# Tuning a minibinder against a Deinococcus STAS-like protein

The target is a STAS-like domain-containing protein from Deinococcus, or possibly one domain of it.

Target sequence: MMMSKVYSKMDFFTLKIAEFLGTEICISQSDGEKVFKEIYSRFQRNERVNLSFANVKFLISAFLNPSLGMLYKYYTPEYLNENLKLSEIAPSQMAMVKEVLRNAKEYYNDQQKAMRDLEDAEESI

Starting binder: SPEPSEEELERMIRILEPEAKQYAQRLKDVKNSGYGDDPGDGPEIARLQKDIIDMIRLIAALKAAL

In silico complex, binder last:
């Protein structure tokens, strides 16, 4: 029997950053890495994630780069657009979040291309 | 109120200071490991430098607010 992964596509697991970390102060790189690892683990299980910024009081790029920016190292923008939602971002935080994502997308694009080229070469065997 | 309490300011400083030190050490390690021999190191160094500077500026601002 083939296990269908389609049945979970419309359902997003809501990961509330402040509740997950136990703090509204999202400024440390190590906490950013914890968020990344949780999202990554769920993606590896073919789950979709809605990352909620509800109650995040302080937010800096040093947290966002290892949490969200790092996702572009492992996943294409197309995959992330389909499988990751960001919700409840305060208007004052929106510009920073958008800038971090744009920079990470640009930075990792060449690395993702190199990985795909290597995979294509291996498949030619 | 958007103003953080003294306790919150102190907690943020306690979080950021060791993190800034770890990143400064990582930057030193990347520079010592052969910067210029790996074309990918330049962008990583720039990102680390920016994050370190942002953390140092934030620490200074938090201390000034105490």
């Amino acid at each position: 029997m083939m296990m269908s992964k389609v049945y979970s596509k419309m359902d997003f697991f809501t990961l509330k950053i402040a509740e997950f970390l136990g703090t509204e102060i999202c400024i440390s790189q190590s906490d950013g890495e914890k968020v990344f690892k949780e999202i990554y683990s769920r993606f590896q299980r073919n789950e979709r994630v809605n990352l909620s910024f509800a109650n995040v009081k302080f937010l800096i790029s040093a947290f966002l780069n290892p949490s969200l920016g790092m996702l572009y190292k492992y996943y294409t923008p197309e995959y992330l657009n389909e499988n990751l939602k960001l919700s409840e971002i305060a208007p004052s935080q929106m510009a920073m979040v958008k800038e971090v994502l744009r920079n990470a997308k640009e930075y990792y694009n060449d690395q993702q291309k190199a990985m795909r080229d290597l995979e294509d070469a291996e498949e030619s065997i | 109120s958007p103003e953080p309490s003294e306790e919150e300011l102190e907690r943020m400083i306690r979080i950021l200071e060791p993190e800034a030190k770890q990143y400064a050490q990582r930057l030193k390690d990347v520079k010592n490991s052969g910067y210029g021999d790996d074309p990918g190191d330049g962008p990583e160094i720039a990102r680390l430098q920016k994050d370190i500077i942002d953390m140092i500026r934030l620490i200074a601002a938090l201390k000034a607010a105490l």

Every structure and binding outcome here is predicted from models of the complex, not measured.

## Round 1: E8->Y

The binder's E8, in helix 1, forms a salt bridge with the target's K57. Does E8->Y help or hurt predicted binding?

It hurts, and the starting design remains the running best. The variant has no reliably modelled pose, so the cause is uncertain.

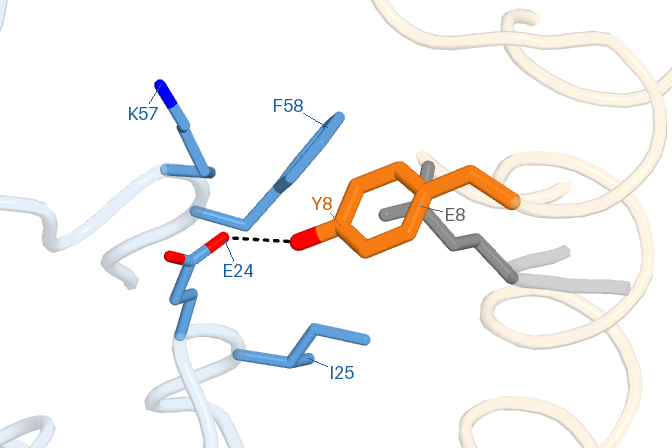
E8->Y near the target's E24, I25, K57 and F58, with the old side chain gray, the new one orange and target residues blue. Dashes in these pictures mark polar contacts in a single prediction; the text counts only contacts that most of the models share.

## Round 2: G40->P

G40, in a binder loop, only grazes the target's Y107. Is the G40->P variant predicted to bind worse than the running best?

No, it's better, and P40 is carried forward. The proline makes no lasting contact, but its neighbor D41 gains a hydrogen bond to the target's Y107, while the binder's E8 loses its salt bridge. Proline restricts the backbone, so it may hold the loop in a useful shape.

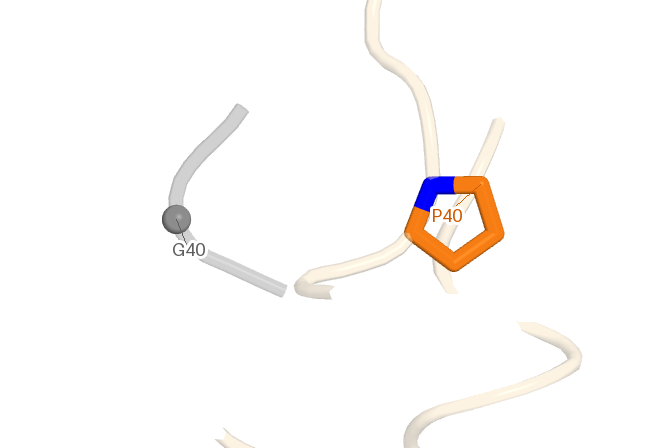
G40->P, with the old binder laid onto the new pose and no target residue close enough to draw.

## Round 3: D41->L

The binder's loop residue D41 now hydrogen-bonds to the target's Y107. True or false: D41->L strengthens predicted binding.

False; it gets weaker, so D41 stays. Leucine finds no stable contact, and the binder's Y23 loses a hydrogen bond to the target's Q29. The likely problem is that a hydrocarbon side chain cannot replace aspartate's bond to the tyrosine.

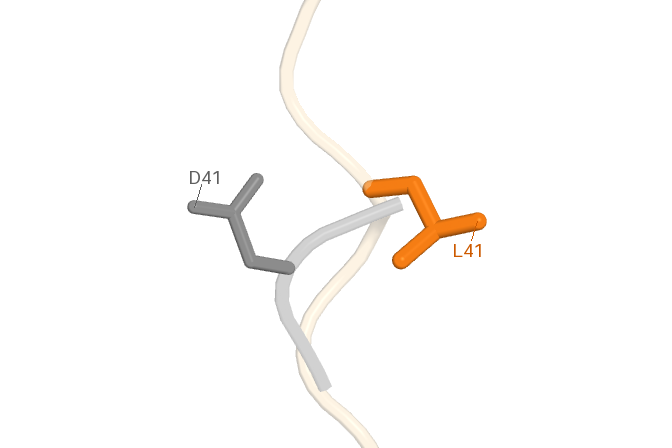
D41->L, with the old binder overlaid on the new pose and no target residue near enough to show.

## Round 4: P43->Y

P43, in the binder's helix 2, rests against the target's Y107. Should I expect P43->Y to bind better or worse than the running best?

Better; predicted binding improves greatly, and Y43 joins P40 in the running best. The tyrosine lies against the target's N103, A104 and Y107. Its broad aromatic ring probably covers this helical surface more fully than proline can.

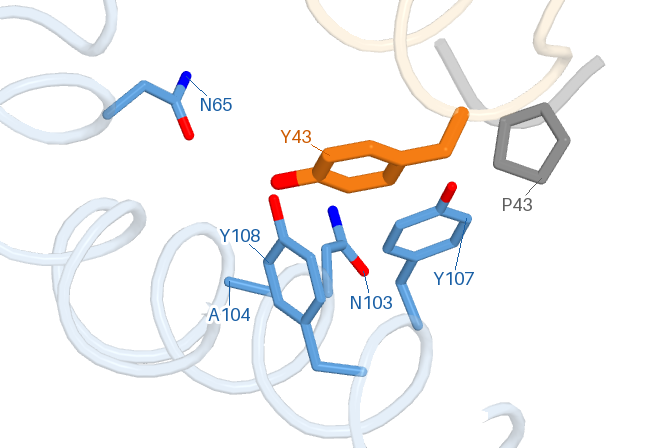
P43->Y beside the target's N65, N103, A104, Y107 and Y108.

## Round 5: E8->M

The binder's E8 has no consistent target contact at this stage. Does E8->M help or hurt in the model?

It hurts badly and is dropped. Methionine reaches the target's I25, but the binder's P4 and L58 both lose their packing against the target's F58. Those losses may outweigh the gain, though they could reflect this particular pose more than methionine itself.

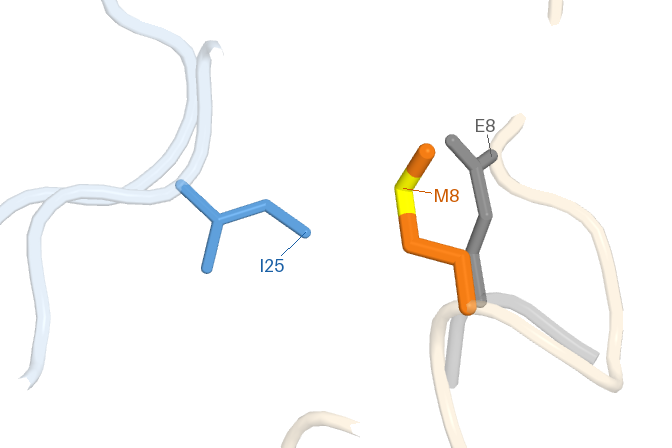
E8->M next to the target's I25.

## Round 6: D54->E

D54, in the binder's helix 2, hydrogen-bonds to the target's S61. Is D54->E computed to bind worse than the running best?

Yes, much worse, so D54 stays. Glutamate bonds to S61, including its backbone, and the binder's Y23 gains contact with the target's A62. However, the binder's D51 loses its bond to the A62 backbone, and L58 leaves the target's F58. In this background, the longer side chain may unsettle neighboring contacts.

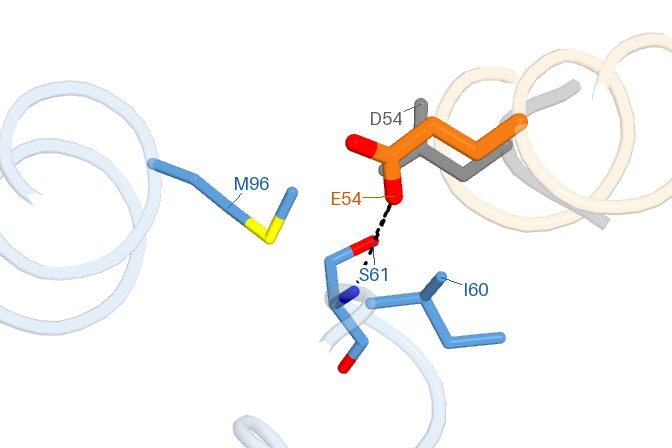
D54->E with the target's I60, S61 and M96.

## Round 7: D51->Y

The binder's D51, in helix 2, sits against the target's S61 and A62 and hydrogen-bonds to S61, N65 and the A62 backbone. True or false: D51->Y improves modelled binding.

False; it gets far weaker, and D51 is retained. The pose shifts, leaving the tyrosine against the target's Q29. Helix 1 gains contacts, but the binder's Y43, R47 and D54 lose theirs with the target's N103, N65 and S61, respectively. A bulky ring apparently cannot stand in for a small carboxylate at this polar site.

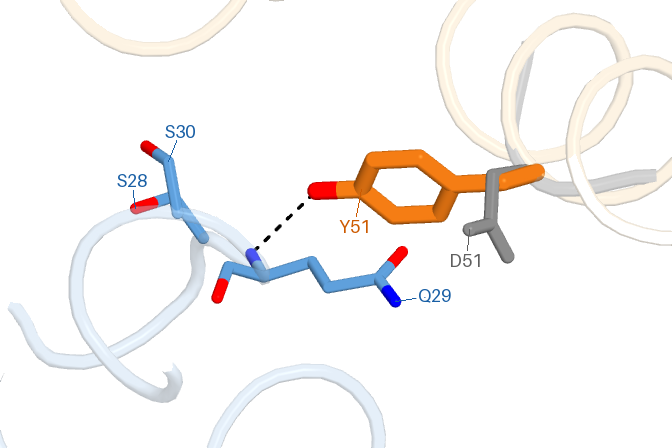
D51->Y near the target's S28, Q29 and S30, with the old binder laid onto the new pose.

## Round 8: E19->Q

E19, in the binder's helix 1, contacts the target's S28 and Q29 and hydrogen-bonds to the Q29 backbone. If I order E19->Q, should I expect better or worse binding?

Much better, by prediction, and the running best becomes E19->Q/G40->P/P43->Y. Glutamine stays against S28 and bonds to the target backbone at both I27 and Q29, while the binder's Y23 gains contact with the target's A62. An amide can donate as well as accept hydrogen bonds, which likely suits this exposed backbone better than a carboxylate does.

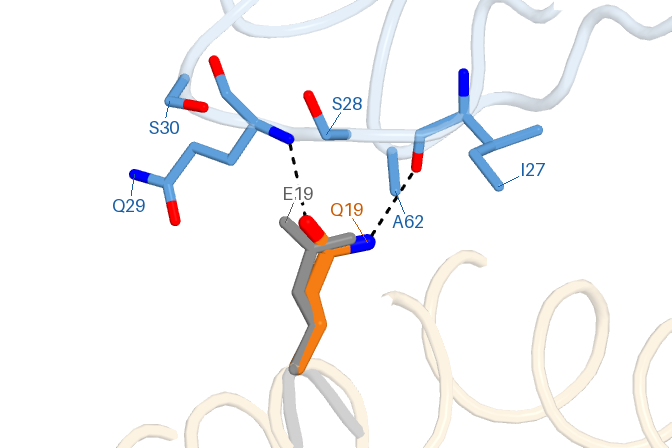
E19->Q among the target's I27, S28, Q29, S30 and A62.

## Round 9: D54->E

With Q19 in place, the binder's D54 still hydrogen-bonds to the target's S61. Does D54->E help or hurt predicted binding now?

Neither, and D54 stays. Glutamate bonds to S61 and its backbone and touches the target's I60, while the binder's L58 again loses the target's F58. Gains and losses may cancel here. The contrast with round 6 suggests that this substitution's cost depends on the surrounding design.

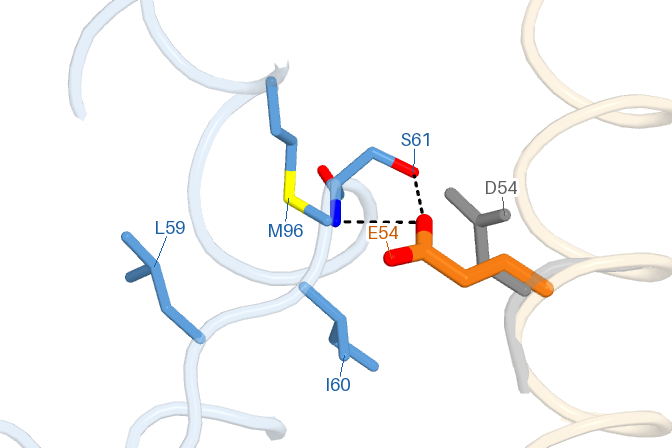
D54->E beside the target's L59, I60, S61 and M96.

## Round 10: Y43->F

The binder's Y43 covers the target's N103, A104 and Y107. Is Y43->F predicted to bind worse than the running best?

No, they're comparable, and Y43 is kept. Phenylalanine retains only the Y107 contact. This suggests that a ring against Y107 supplies most of the benefit, and that the hydroxyl is dispensable.

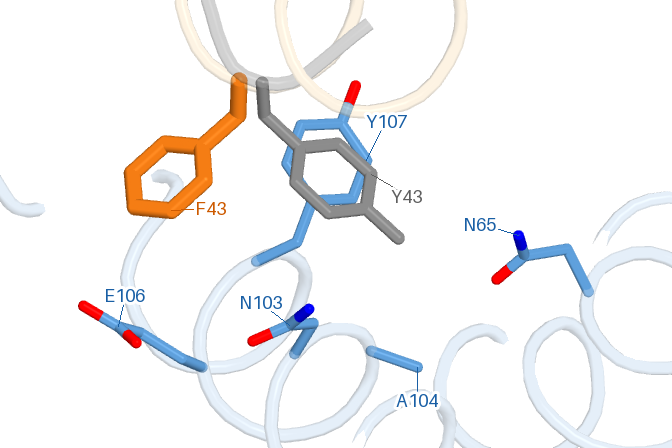
Y43->F with the target's N65, N103, A104, E106 and Y107.

## Round 11: Q19->S

The binder's Q19 touches the target's S28 and bonds to the backbone of I27 and Q29. True or false: Q19->S strengthens computed binding.

False; it weakens, so Q19 stays. Serine holds no lasting contact, and the binder's Y23 loses its packing on the target's Q29. Although polar, serine is probably too short to reach the target backbone.

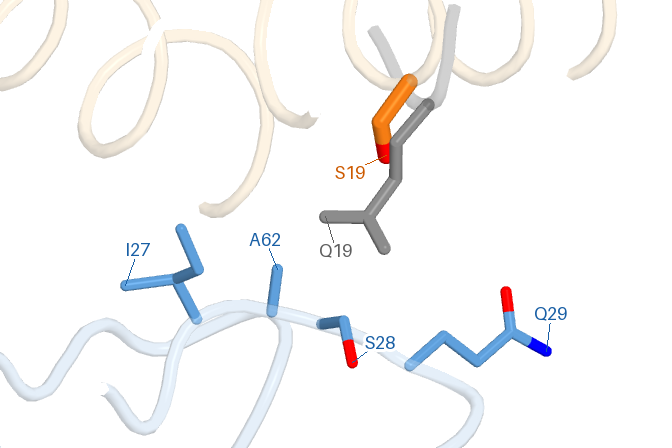
Q19->S near the target's I27, S28, Q29 and A62.

## Round 12: L9->Y

L9, in the binder's helix 1, has no regular contact with the target. Would L9->Y be expected to bind better or worse?

Neither; the prediction is about the same, and L9 remains. Tyrosine just brushes the target's F58, probably too lightly to matter.

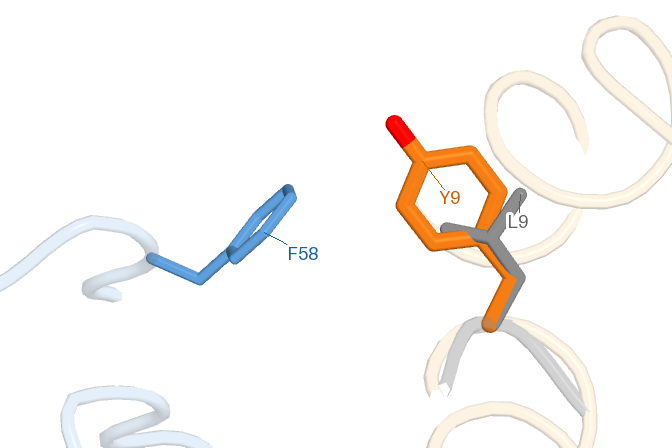
L9->Y next to the target's F58.

## Round 13: D51->I

The binder's D51 lies against the target's S61 and A62 and hydrogen-bonds to S61 and N65. Does D51->I help or hurt predicted binding?

It hurts severely, so D51 stays. Isoleucine packs against the same residues but cannot form those bonds. The binder's L58 gains the target's I60, while Y23 loses the target's A62. Together with round 7, this suggests the site needs aspartate's hydrogen bonding, and filling the space is not enough.

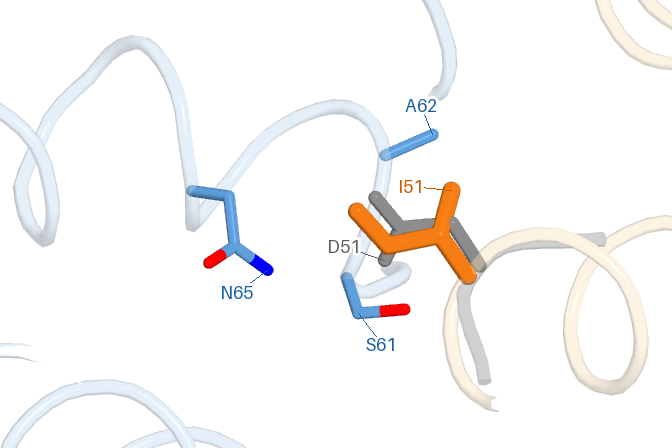
D51->I against the target's S61, A62 and N65.

## Round 14: E8->M

The binder's E8 now skims the target's I25. In this background, is E8->M modelled to bind worse than the running best?

No, they're comparable, and E8 is kept. Methionine packs against I25, this time without the losses at the target's F58 seen in round 5. That may explain why the penalty disappears, but the added contact brings no evident benefit.

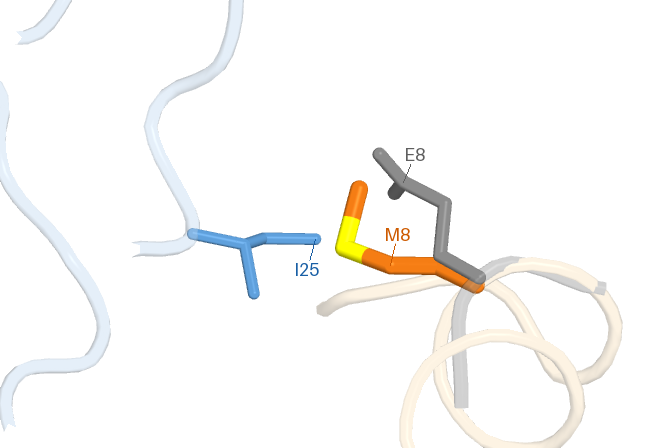
E8->M beside the target's I25.

## Round 15: E8->R

The binder's E8 still has only a light touch on the target's I25. True or false: E8->R strengthens predicted binding.

False; it is essentially unchanged, and E8 stays. Arginine lies against I25, while the binder's P2 loses its backbone hydrogen bond to the target's K57 and P4 loses the target's F58. Tolerance of a charge reversal suggests that E8's negative charge matters little here.

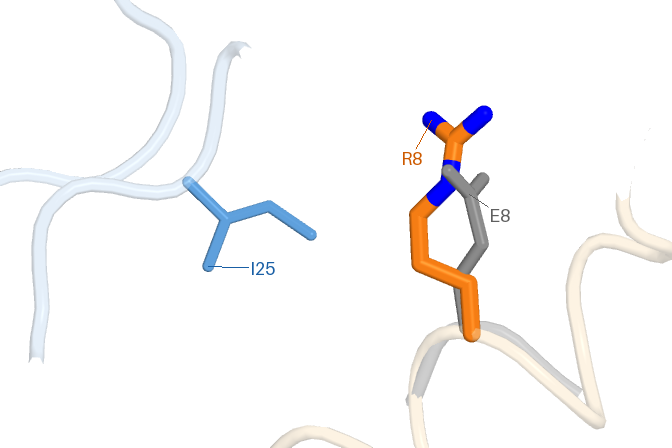
E8->R near the target's I25.

## Round 16: K50->I

K50, in the binder's helix 2, makes glancing contact with the target's S61 and E99. I'm considering K50->I: is its predicted binding better or worse?

Neither, it's about the same, so K50 remains. Isoleucine only grazes S61. The position seems too peripheral for either side chain to contribute much.

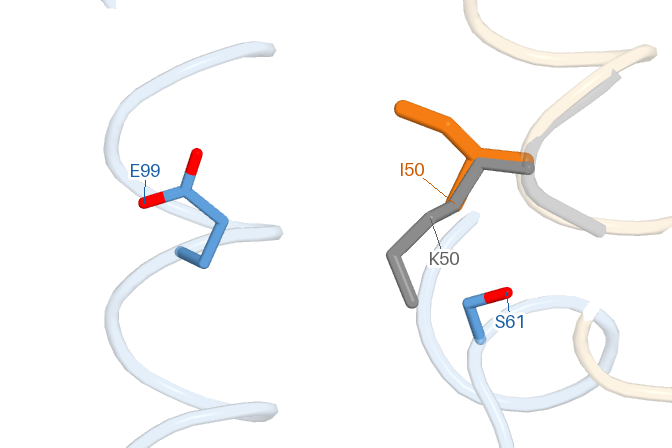
K50->I with the target's S61 and E99.

## Round 17: L16->K

The binder's L16, in helix 1, packs against the target's I27. Does L16->K help or hurt the computed binding?

It hurts greatly, and L16 is retained. No dependable pose emerges, so there are no new contacts to interpret. Burying a charge against the hydrophobic I27 is a plausible cause.

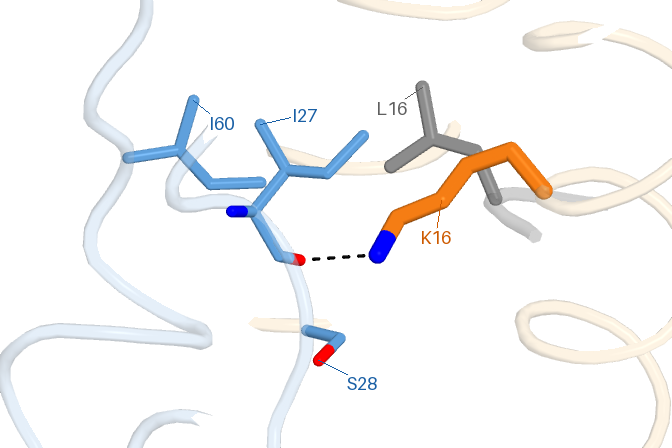
L16->K near the target's I27, S28 and I60.

## Round 18: Y23->F

Y23, in the binder's helix 1, rests on the target's Q29 and A62. Is Y23->F expected to bind worse than the running best?

No, they're comparable, and Y23 stays. Phenylalanine keeps the same contacts, so the ring probably does the work without needing the hydroxyl.

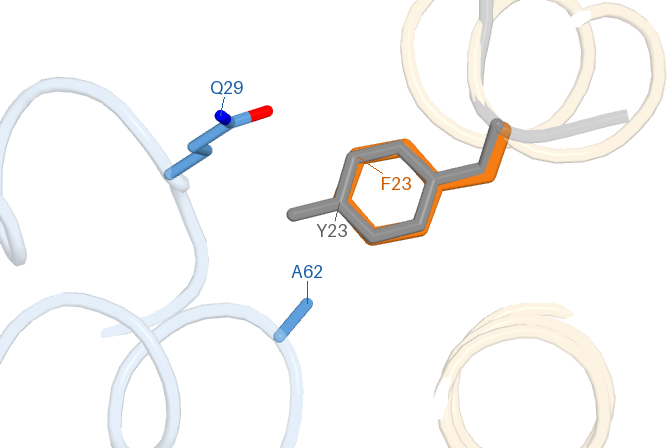
Y23->F against the target's Q29 and A62.

## Round 19: M12->V

The binder's M12, in helix 1, nestles against the target's I25, I27 and F58. True or false: M12->V strengthens predicted binding.

False; it hardly changes, and M12 is kept. Valine touches the same residues. The binder's L9 and L62 also reach the target's F58, and E8 regains its salt bridge with the target's K57. These contacts may compensate for the smaller side chain.

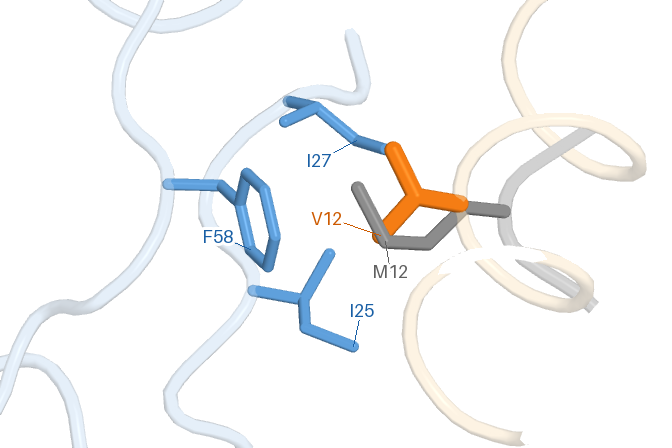
M12->V among the target's I25, I27 and F58.

## What does this target want from a binder?

The best design overall is E19->Q/G40->P/P43->Y, from round 8. It has a confidently modelled interface and is predicted to bind far better than the starting design.

Final binder: SPEPSEEELERMIRILEPQAKQYAQRLKDVKNSGYGDDPPDGYEIARLQKDIIDMIRLIAALKAAL

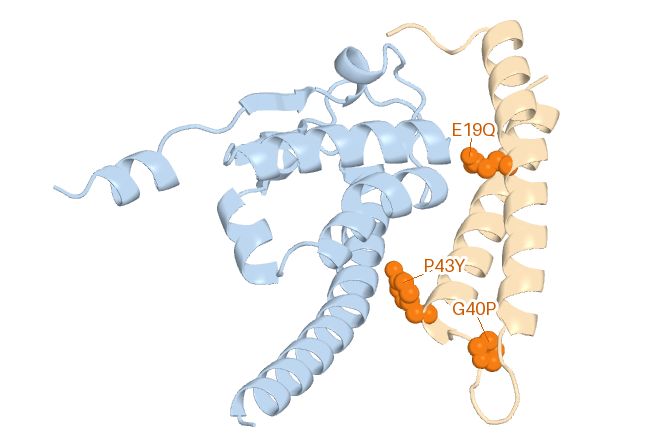
The final complex, with the target pale blue, the binder pale orange and side chains that differ from the start as orange spheres.

Along the binder's helix 1, the predictions favor hydrophobic side chains at 12 and 16, facing the target patch formed by I25, I27 and F58. The binder's P4, I15 and L58 also cover this patch, though they were not varied. Position 19 does best with glutamine, whose amide reaches the target backbone at I27 and Q29. At 23, tyrosine or phenylalanine serves against the target's Q29 and A62.

In helix 2, the models favor aspartate at 51 for hydrogen bonds to the target's S61 and N65, with aspartate at 54 the safer partner for S61. Around the target's Y107, they favor an aromatic ring at binder position 43, aspartate at 41 and proline at 40 in the loop.

The predictions argue against lysine at 16, a short side chain at 19, and hydrophobic replacements for D41 or D51. Substitutions at the binder's peripheral positions 8, 9 and 50 bring no predicted gain, and those at 8 sometimes carry a cost.